The target is a bacterial YhcH/YjgK/YiaL family protein.

Target sequence: MIIDNLKNAKLYYNLNDRMARAFKFLDERDLAKLEVGKHEIEVDNIYASVEEYQTKPKEEGRWEGHRKYLDIQYMIKGQELMGCTDLAGMKVIEEYSQEKDILFLEGEGNFFTIKAGNFAIFMPQDIHMPCRAVDQAESVKKVVVKVKL

Starting binder: GRKEKFIRRAKIYFEHLRNYGFGLSDEEFEKYFEEFLKEYDEEDVKSFDELMDLAEDFVEKNR

The predicted pose of the binder on its target:
Amino acid sequence: MIIDNLKNAKLYYNLNDRMARAFKFLDERDLAKLEVGKHEIEVDNIYASVEEYQTKPKEEGRWEGHRKYLDIQYMIKGQELMGCTDLAGMKVIEEYSQEKDILFLEGEGNFFTIKAGNFAIFMPQDIHMPCRAVDQAESVKKVVVKVKL
Amino acid sequence: GRKEKFIRRAKIYFEHLRNYGFGLSDEEFEKYFEEFLKEYDEEDVKSFDELMDLAEDFVEKNR
Repeated sequence: MIIDNLKNAKLYYNLNDRMARAFKFLDERDLAKLEVGKHEIEVDNIYASVEEYQTKPKEEGRWEGHRKYLDIQYMIKGQELMGCTDLAGMKVIEEYSQEKDILFLEGEGNFFTIKAGNFAIFMPQDIHMPCRAVDQAESVKKVVVKVKL
Repeated sequence: GRKEKFIRRAKIYFEHLRNYGFGLSDEEFEKYFEEFLKEYDEEDVKSFDELMDLAEDFVEKNR
């Protein structure tokens, strides 16, 4: 898991050429005005999901993982807790789906507050639980950029 | 049992659709999840992959 401010995105360009393109997409737009929904950045390889929702209690969350795409989760407005842990000690609830690039797990992990202007990067080994309330439910606007490895 | 597993899987995936490309609102989630459970049951799907495909198609058709 990497947590940083969008102004420092250049530090991560060399991890993957598609990540550099993903961060440039975020830098080149007024994200507050970006429409909710799916935005193609590079067909089959990079897309952004712009989302608005109410955060929910940690107890209602589910752990998930991916294998084909990494997540760049950027907070446009508001804040949330994002959980992160590794696979060790987790119980698989729903086995990995090749088609959907997802598995679901239960277990324990660490939670971090992600505020507007900041992002989290979840690599395939990073089991995560986003969308959790810090103290109480609050409205957020977030963009999740999926980057194929 | 099988019915309980089906409902759990449907809830997991409809909660997932609130994010990640579909962006279901709380109102849409409550509506579509309830309607999905009225139209389909554990005999209509054999795997979680099939359930996830069916849930996505259901949302696309009814949105």

All structures and binding effects here are computed, not measured, and would need checking at the bench.

## Variant 1: R9K + H16T + F48K

On a quick pass, R9K + H16T + F48K is predicted to hurt binding badly. In the starting binder, helix 1 residue R9 forms a salt bridge with target E94 and H16 rests on target I102 and F104, while F48 on helix 3 covers target E94 and F104. The variant has no reliable pose, and no single substitution can be blamed.

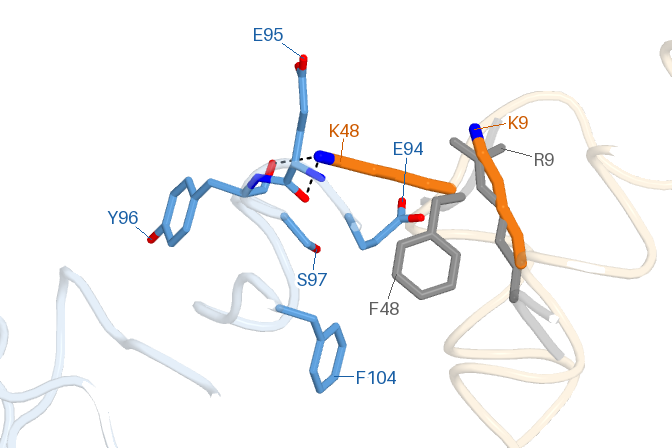
F48K and R9K near target E94 and F104, with old side chains gray, new ones orange and target residues blue. Each close-up shows one of several predicted models, with close polar atoms joined by dashes; the text follows the consensus of the predictions, so the two can differ.

## Variant 2: N19D + Y32L

The predicted verdict on N19D + Y32L is improved binding. On helix 1, N19 only grazes the target, whereas D19 sits against target C131 and pairs with target R132. Binder R18 also gains a salt bridge to target E60. Position 32 on helix 2 makes no stable contact either way, so D19 is the likelier contributor, though it isn't isolated. This variant becomes the incumbent.

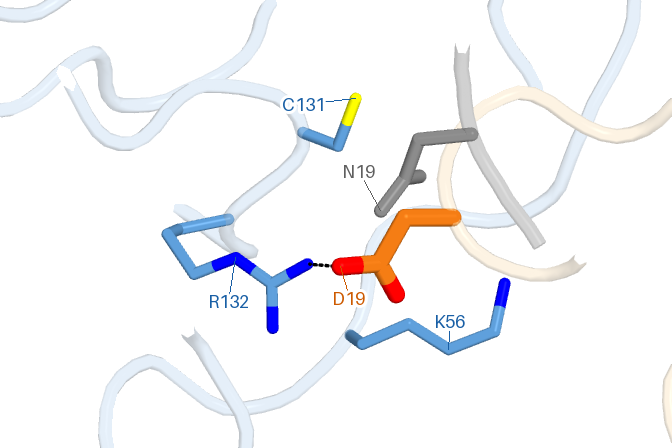
N19D by target C131 and R132, with the old binder overlaid on the new pose.

## Variant 3: R8N

The R8N variant's engagement with the target is expected to remain steady. The helix 1 arginine loses its salt bridge to target E94, and asparagine adds no lasting contact. Perhaps binder R9, which pairs with the same glutamate, is enough. The incumbent stays.

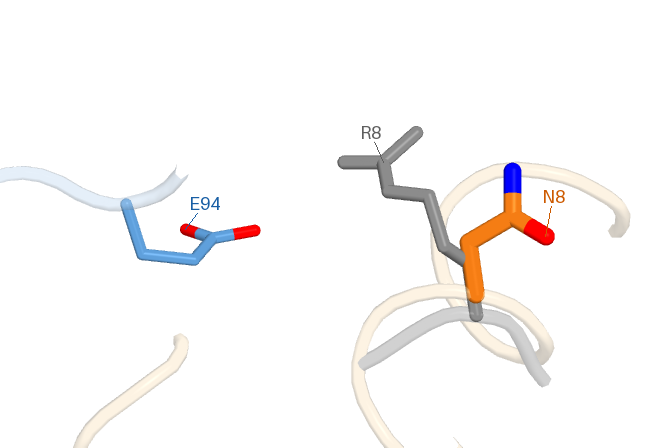
R8N beside target E94.

## Variant 4: R9N + D19N

A first look at R9N + D19N predicts much weaker binding. Both positions lose the charge behind a salt bridge, to target E94 and R132 respectively, and no dependable pose emerges. The starting binder managed with N19, which casts suspicion on R9N. Neither is kept.

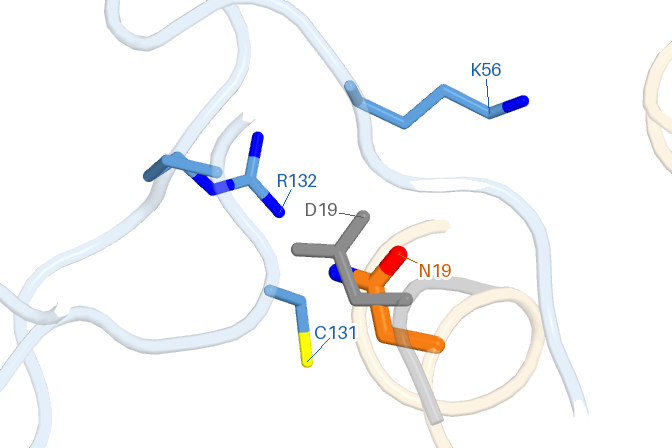
D19N near target K56, C131 and R132.

## Variant 5: R18F

The computed verdict on R18F is improved binding. This helix 1 position gives up its salt bridge to target E60, but still lies against target K56 and adds a backbone hydrogen bond to it. Removing a positive charge beside that lysine may help. Elsewhere, binder F22 and R63 pick up target E51, while binder Y20 loses its contacts with target E64 and P130. This is the new incumbent.

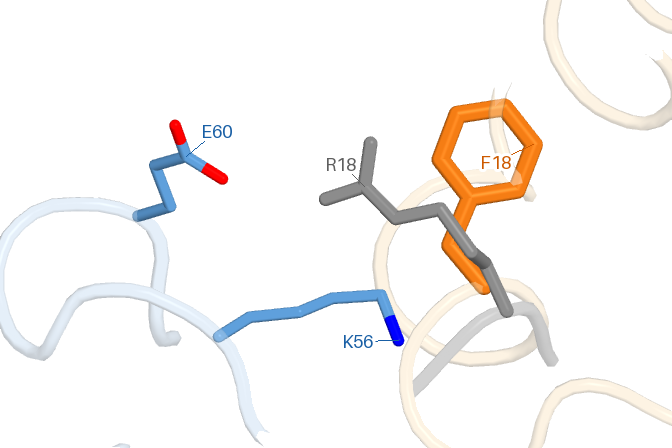
R18F with target K56 and E60.

## Variant 6: H16Y + F18Q + Y20R

With H16Y + F18Q + Y20R, modelled engagement intensifies. Y16 keeps the histidine's contacts with target I102 and F104 and extends to target E64. R20 lies against target E51 and C131 as the tyrosine did, and adds a salt bridge to E64, a natural partner for arginine. Q18 still touches target K56, minus the backbone hydrogen bond, and binder F22 and R63 let go of target E51. The three helix 1 substitutions share the credit and all carry forward.

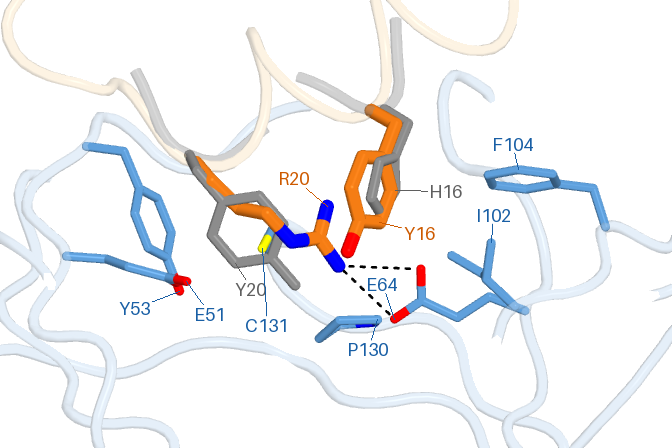
Y20R and H16Y among target E51, E64, I102, F104 and C131.

## Variant 7: R9Y + E15R + R20S

At a glance, R9Y + E15R + R20S is predicted to damage binding severely. It strips helix 1 of its salt bridges to target E94, R62 and E64, and R15 could repel R62. With no trustworthy pose, the effects can't be separated. The incumbent holds.

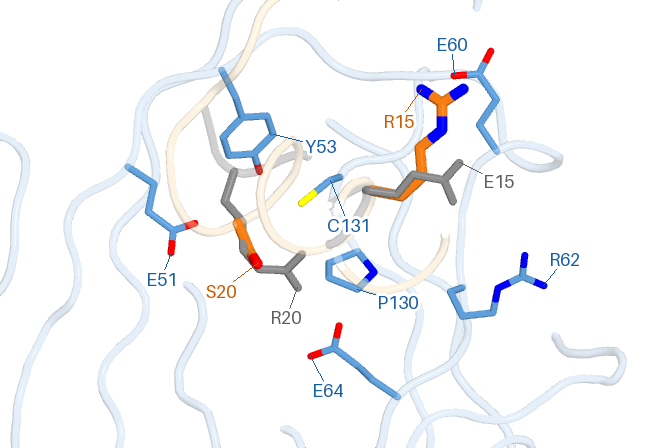
R20S and E15R near target E51, R62 and E64.

## Variant 8: F22Y

The predicted verdict on F22Y is essentially unchanged binding. Either ring in this binder loop only brushes target E52, so the added hydroxyl apparently has little to do. F22 stays.

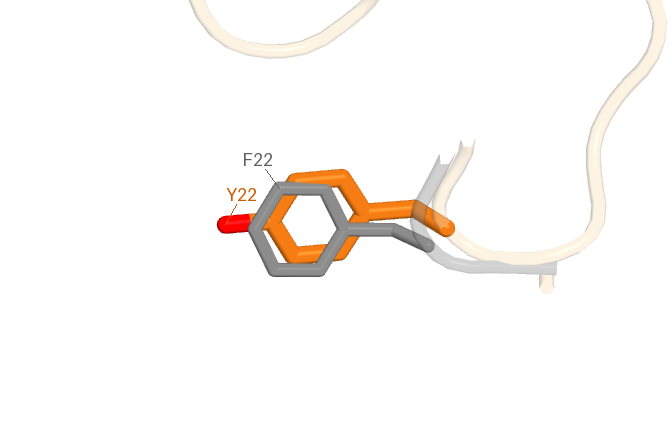
F22Y, with no target residue close enough to draw.

## Variant 9: D19I

The D19I variant's engagement is expected to fade. Isoleucine touches target Y53, K56 and C131 but cannot replace the salt bridge to target R132, suggesting that charge matters more here than packing. Binder Q18 also loses target K56, and binder R20 ends up near the positive target K142. D19 stays.

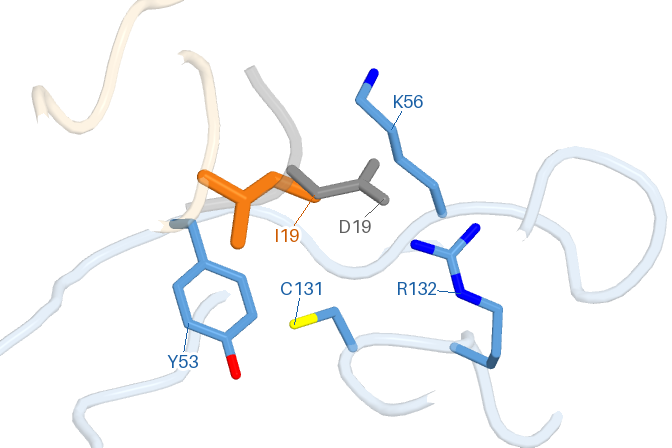
D19I among target Y53, K56, C131 and R132.

## Variant 10: D49E

A quick pass on D49E predicts a large loss of binding. On helix 3, aspartate hydrogen-bonds to target S97 while sitting near the negative target E99. Glutamate keeps that bond, adds one to the target Q98 backbone and presses against S97 and E99. Pushing a longer acid against E99 may cost more than the new contacts earn. D49 stays.

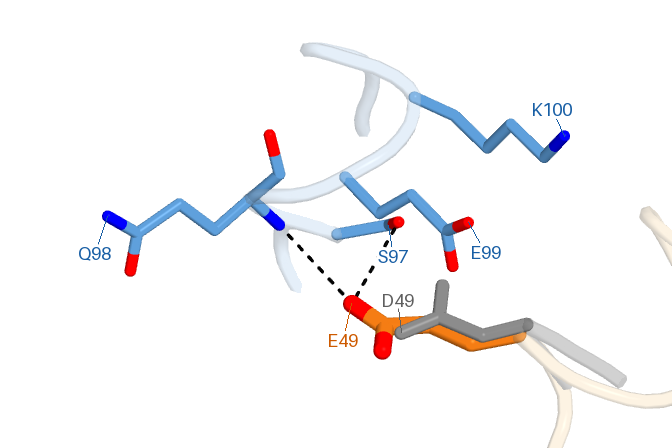
D49E beside target S97, Q98, E99 and K100.

## Variant 11: R20Q + D53F

The computed verdict on R20Q + D53F is sharply reduced binding. Q20 retains target E51 but loses target C131 and the salt bridge to target E64. On helix 3, F53 hardly reaches target K100, the aspartate's former partner. Easing repulsion with target E99 apparently doesn't compensate. Either substitution could be responsible, and both are dropped.

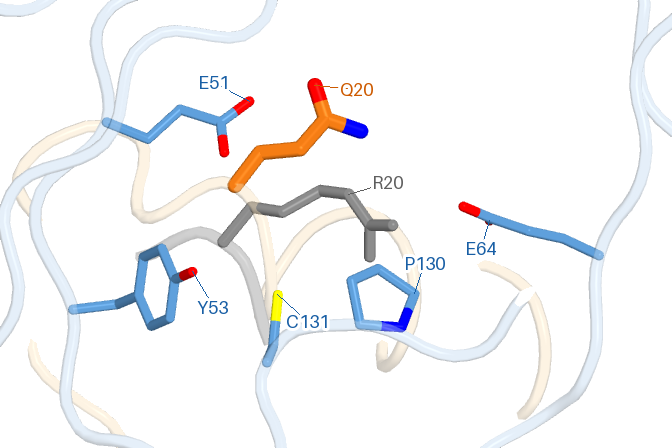
R20Q near target E51, E64 and C131.

## Variant 12: F48H

With F48H, predicted engagement fades. Histidine hydrogen-bonds to target E94 but gives up the phenylalanine's packing against E94 and target F104. Binder R8 and M52 gain contacts with target I93 and S97, yet the spot seems to prefer a nonpolar ring. F48 stays.

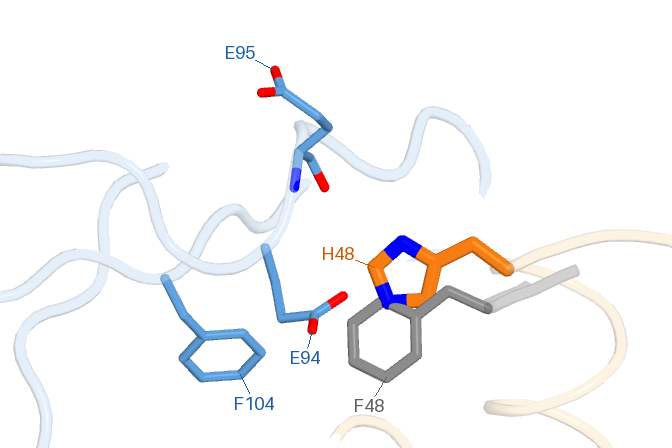
F48H next to target E94 and F104.

## Variant 13: R20K + M52W + D53H

On first inspection, R20K + M52W + D53H is predicted to hurt binding heavily. Lysine keeps the charge that pairs with target E64 but changes its geometry. Tryptophan adds bulk where M52 meets target K100, and histidine removes an acid paired with that lysine. No convincing pose is available to tell these apart, and the incumbent stands.

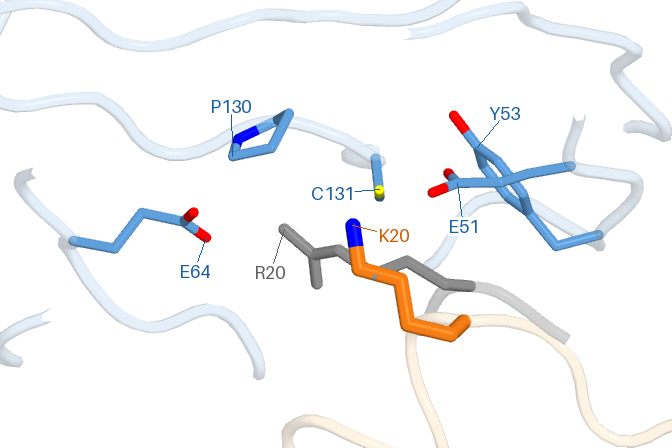
R20K near target E51, E64 and C131.

## Variant 14: R9Y

The predicted verdict on R9Y alone is greatly reduced binding. Tyrosine still lies against target E94 and hydrogen-bonds to both it and the target I93 backbone, but the salt bridge is gone. Neutral hydrogen bonds seem a poor substitute. Since the variant containing K9 also fared badly, charge alone isn't shown to suffice. R9 stays.

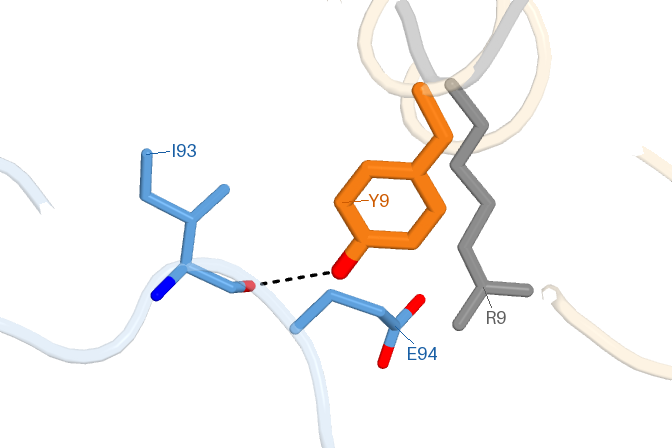
R9Y with target I93 and E94.

## Variant 15: E15D + E56D

Engagement for E15D + E56D is expected to hold steady. The shorter acids preserve both salt bridges, from position 15 to target R62 and from position 56 on helix 3 to target K100. Length seems negotiable here, but the incumbent keeps its glutamates.

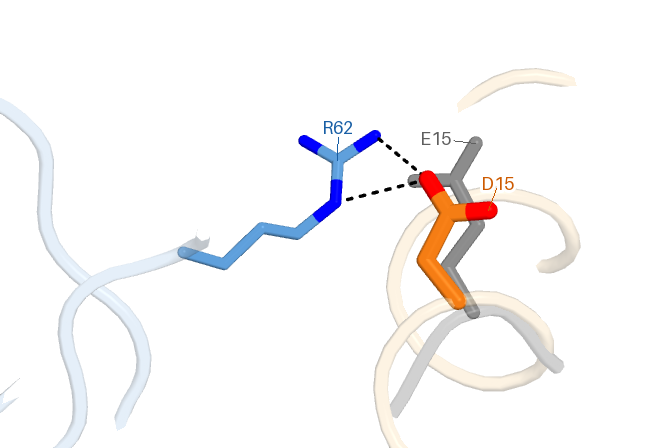
E15D beside target R62.

## Variant 16: E15Y + D19E

A quick look at E15Y + D19E predicts far weaker binding. Y15 loses the salt bridge to target R62 and finds no lasting replacement. E19 keeps target C131 and R132, although binder Q18 slips off target K56. The missing acid at 15 is the likelier cause, but isn't isolated. Neither substitution is kept.

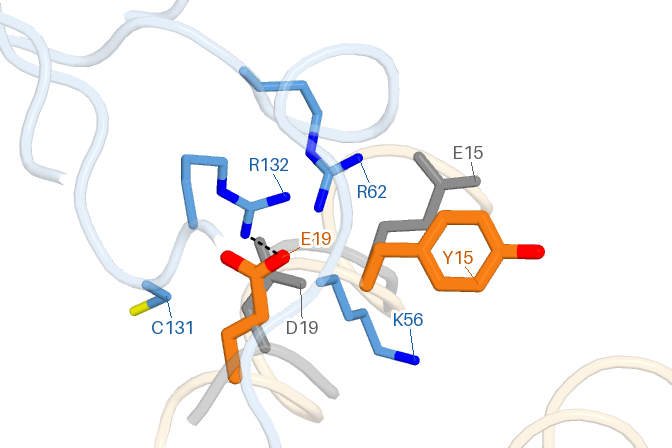
D19E and E15Y near target K56, R62, C131 and R132.

## The design and its interface

The best design is variant 6, which differs from the start by H16Y + R18Q + N19D + Y20R + Y32L. It is predicted to bind far better, with a confidently modelled interface.

Final binder: GRKEKFIRRAKIYFEYLQDRGFGLSDEEFEKLFEEFLKEYDEEDVKSFDELMDLAEDFVEKNR

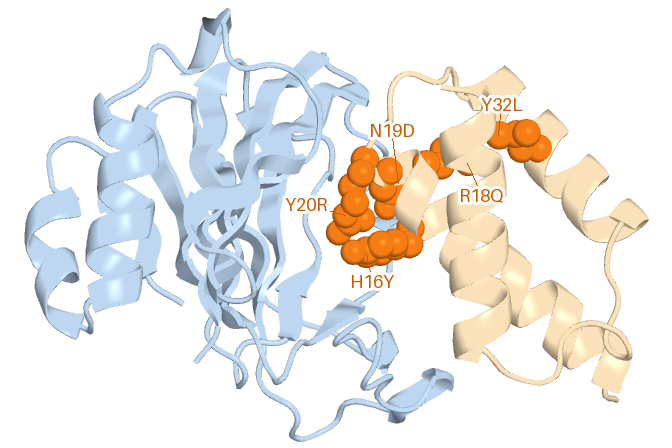
The final complex, with the target pale blue, the binder pale orange and side chains that differ from the start as orange spheres.

The predictions favor a nonpolar patch supported by matched charges. Binder I12, Y13, Y16 and F48 gather on target F104, with Y16 also covering target I102. On helix 1, the favored residues are arginine at 9 for target E94, an acid at 15 for target R62, aspartate at 19 for target R132 and arginine at 20 for target E64. An uncharged residue at 18 appears to suit target K56, which pairs with binder D26. On helix 3, a short acid at 49 meets target S97, while M52 and acids at 53 and 56 surround target K100.

Single substitutions give the firmest support for R9, D19, F48 and D49; positions 15, 16, 20, 52, 53 and 56 changed only in combinations. Positions 8 and 22 tolerate the swaps tried. The predictions argue against trading the salt bridges at 9 or 19 for neutral contacts, putting histidine at 48, or lengthening the acid at 49 beside target E99.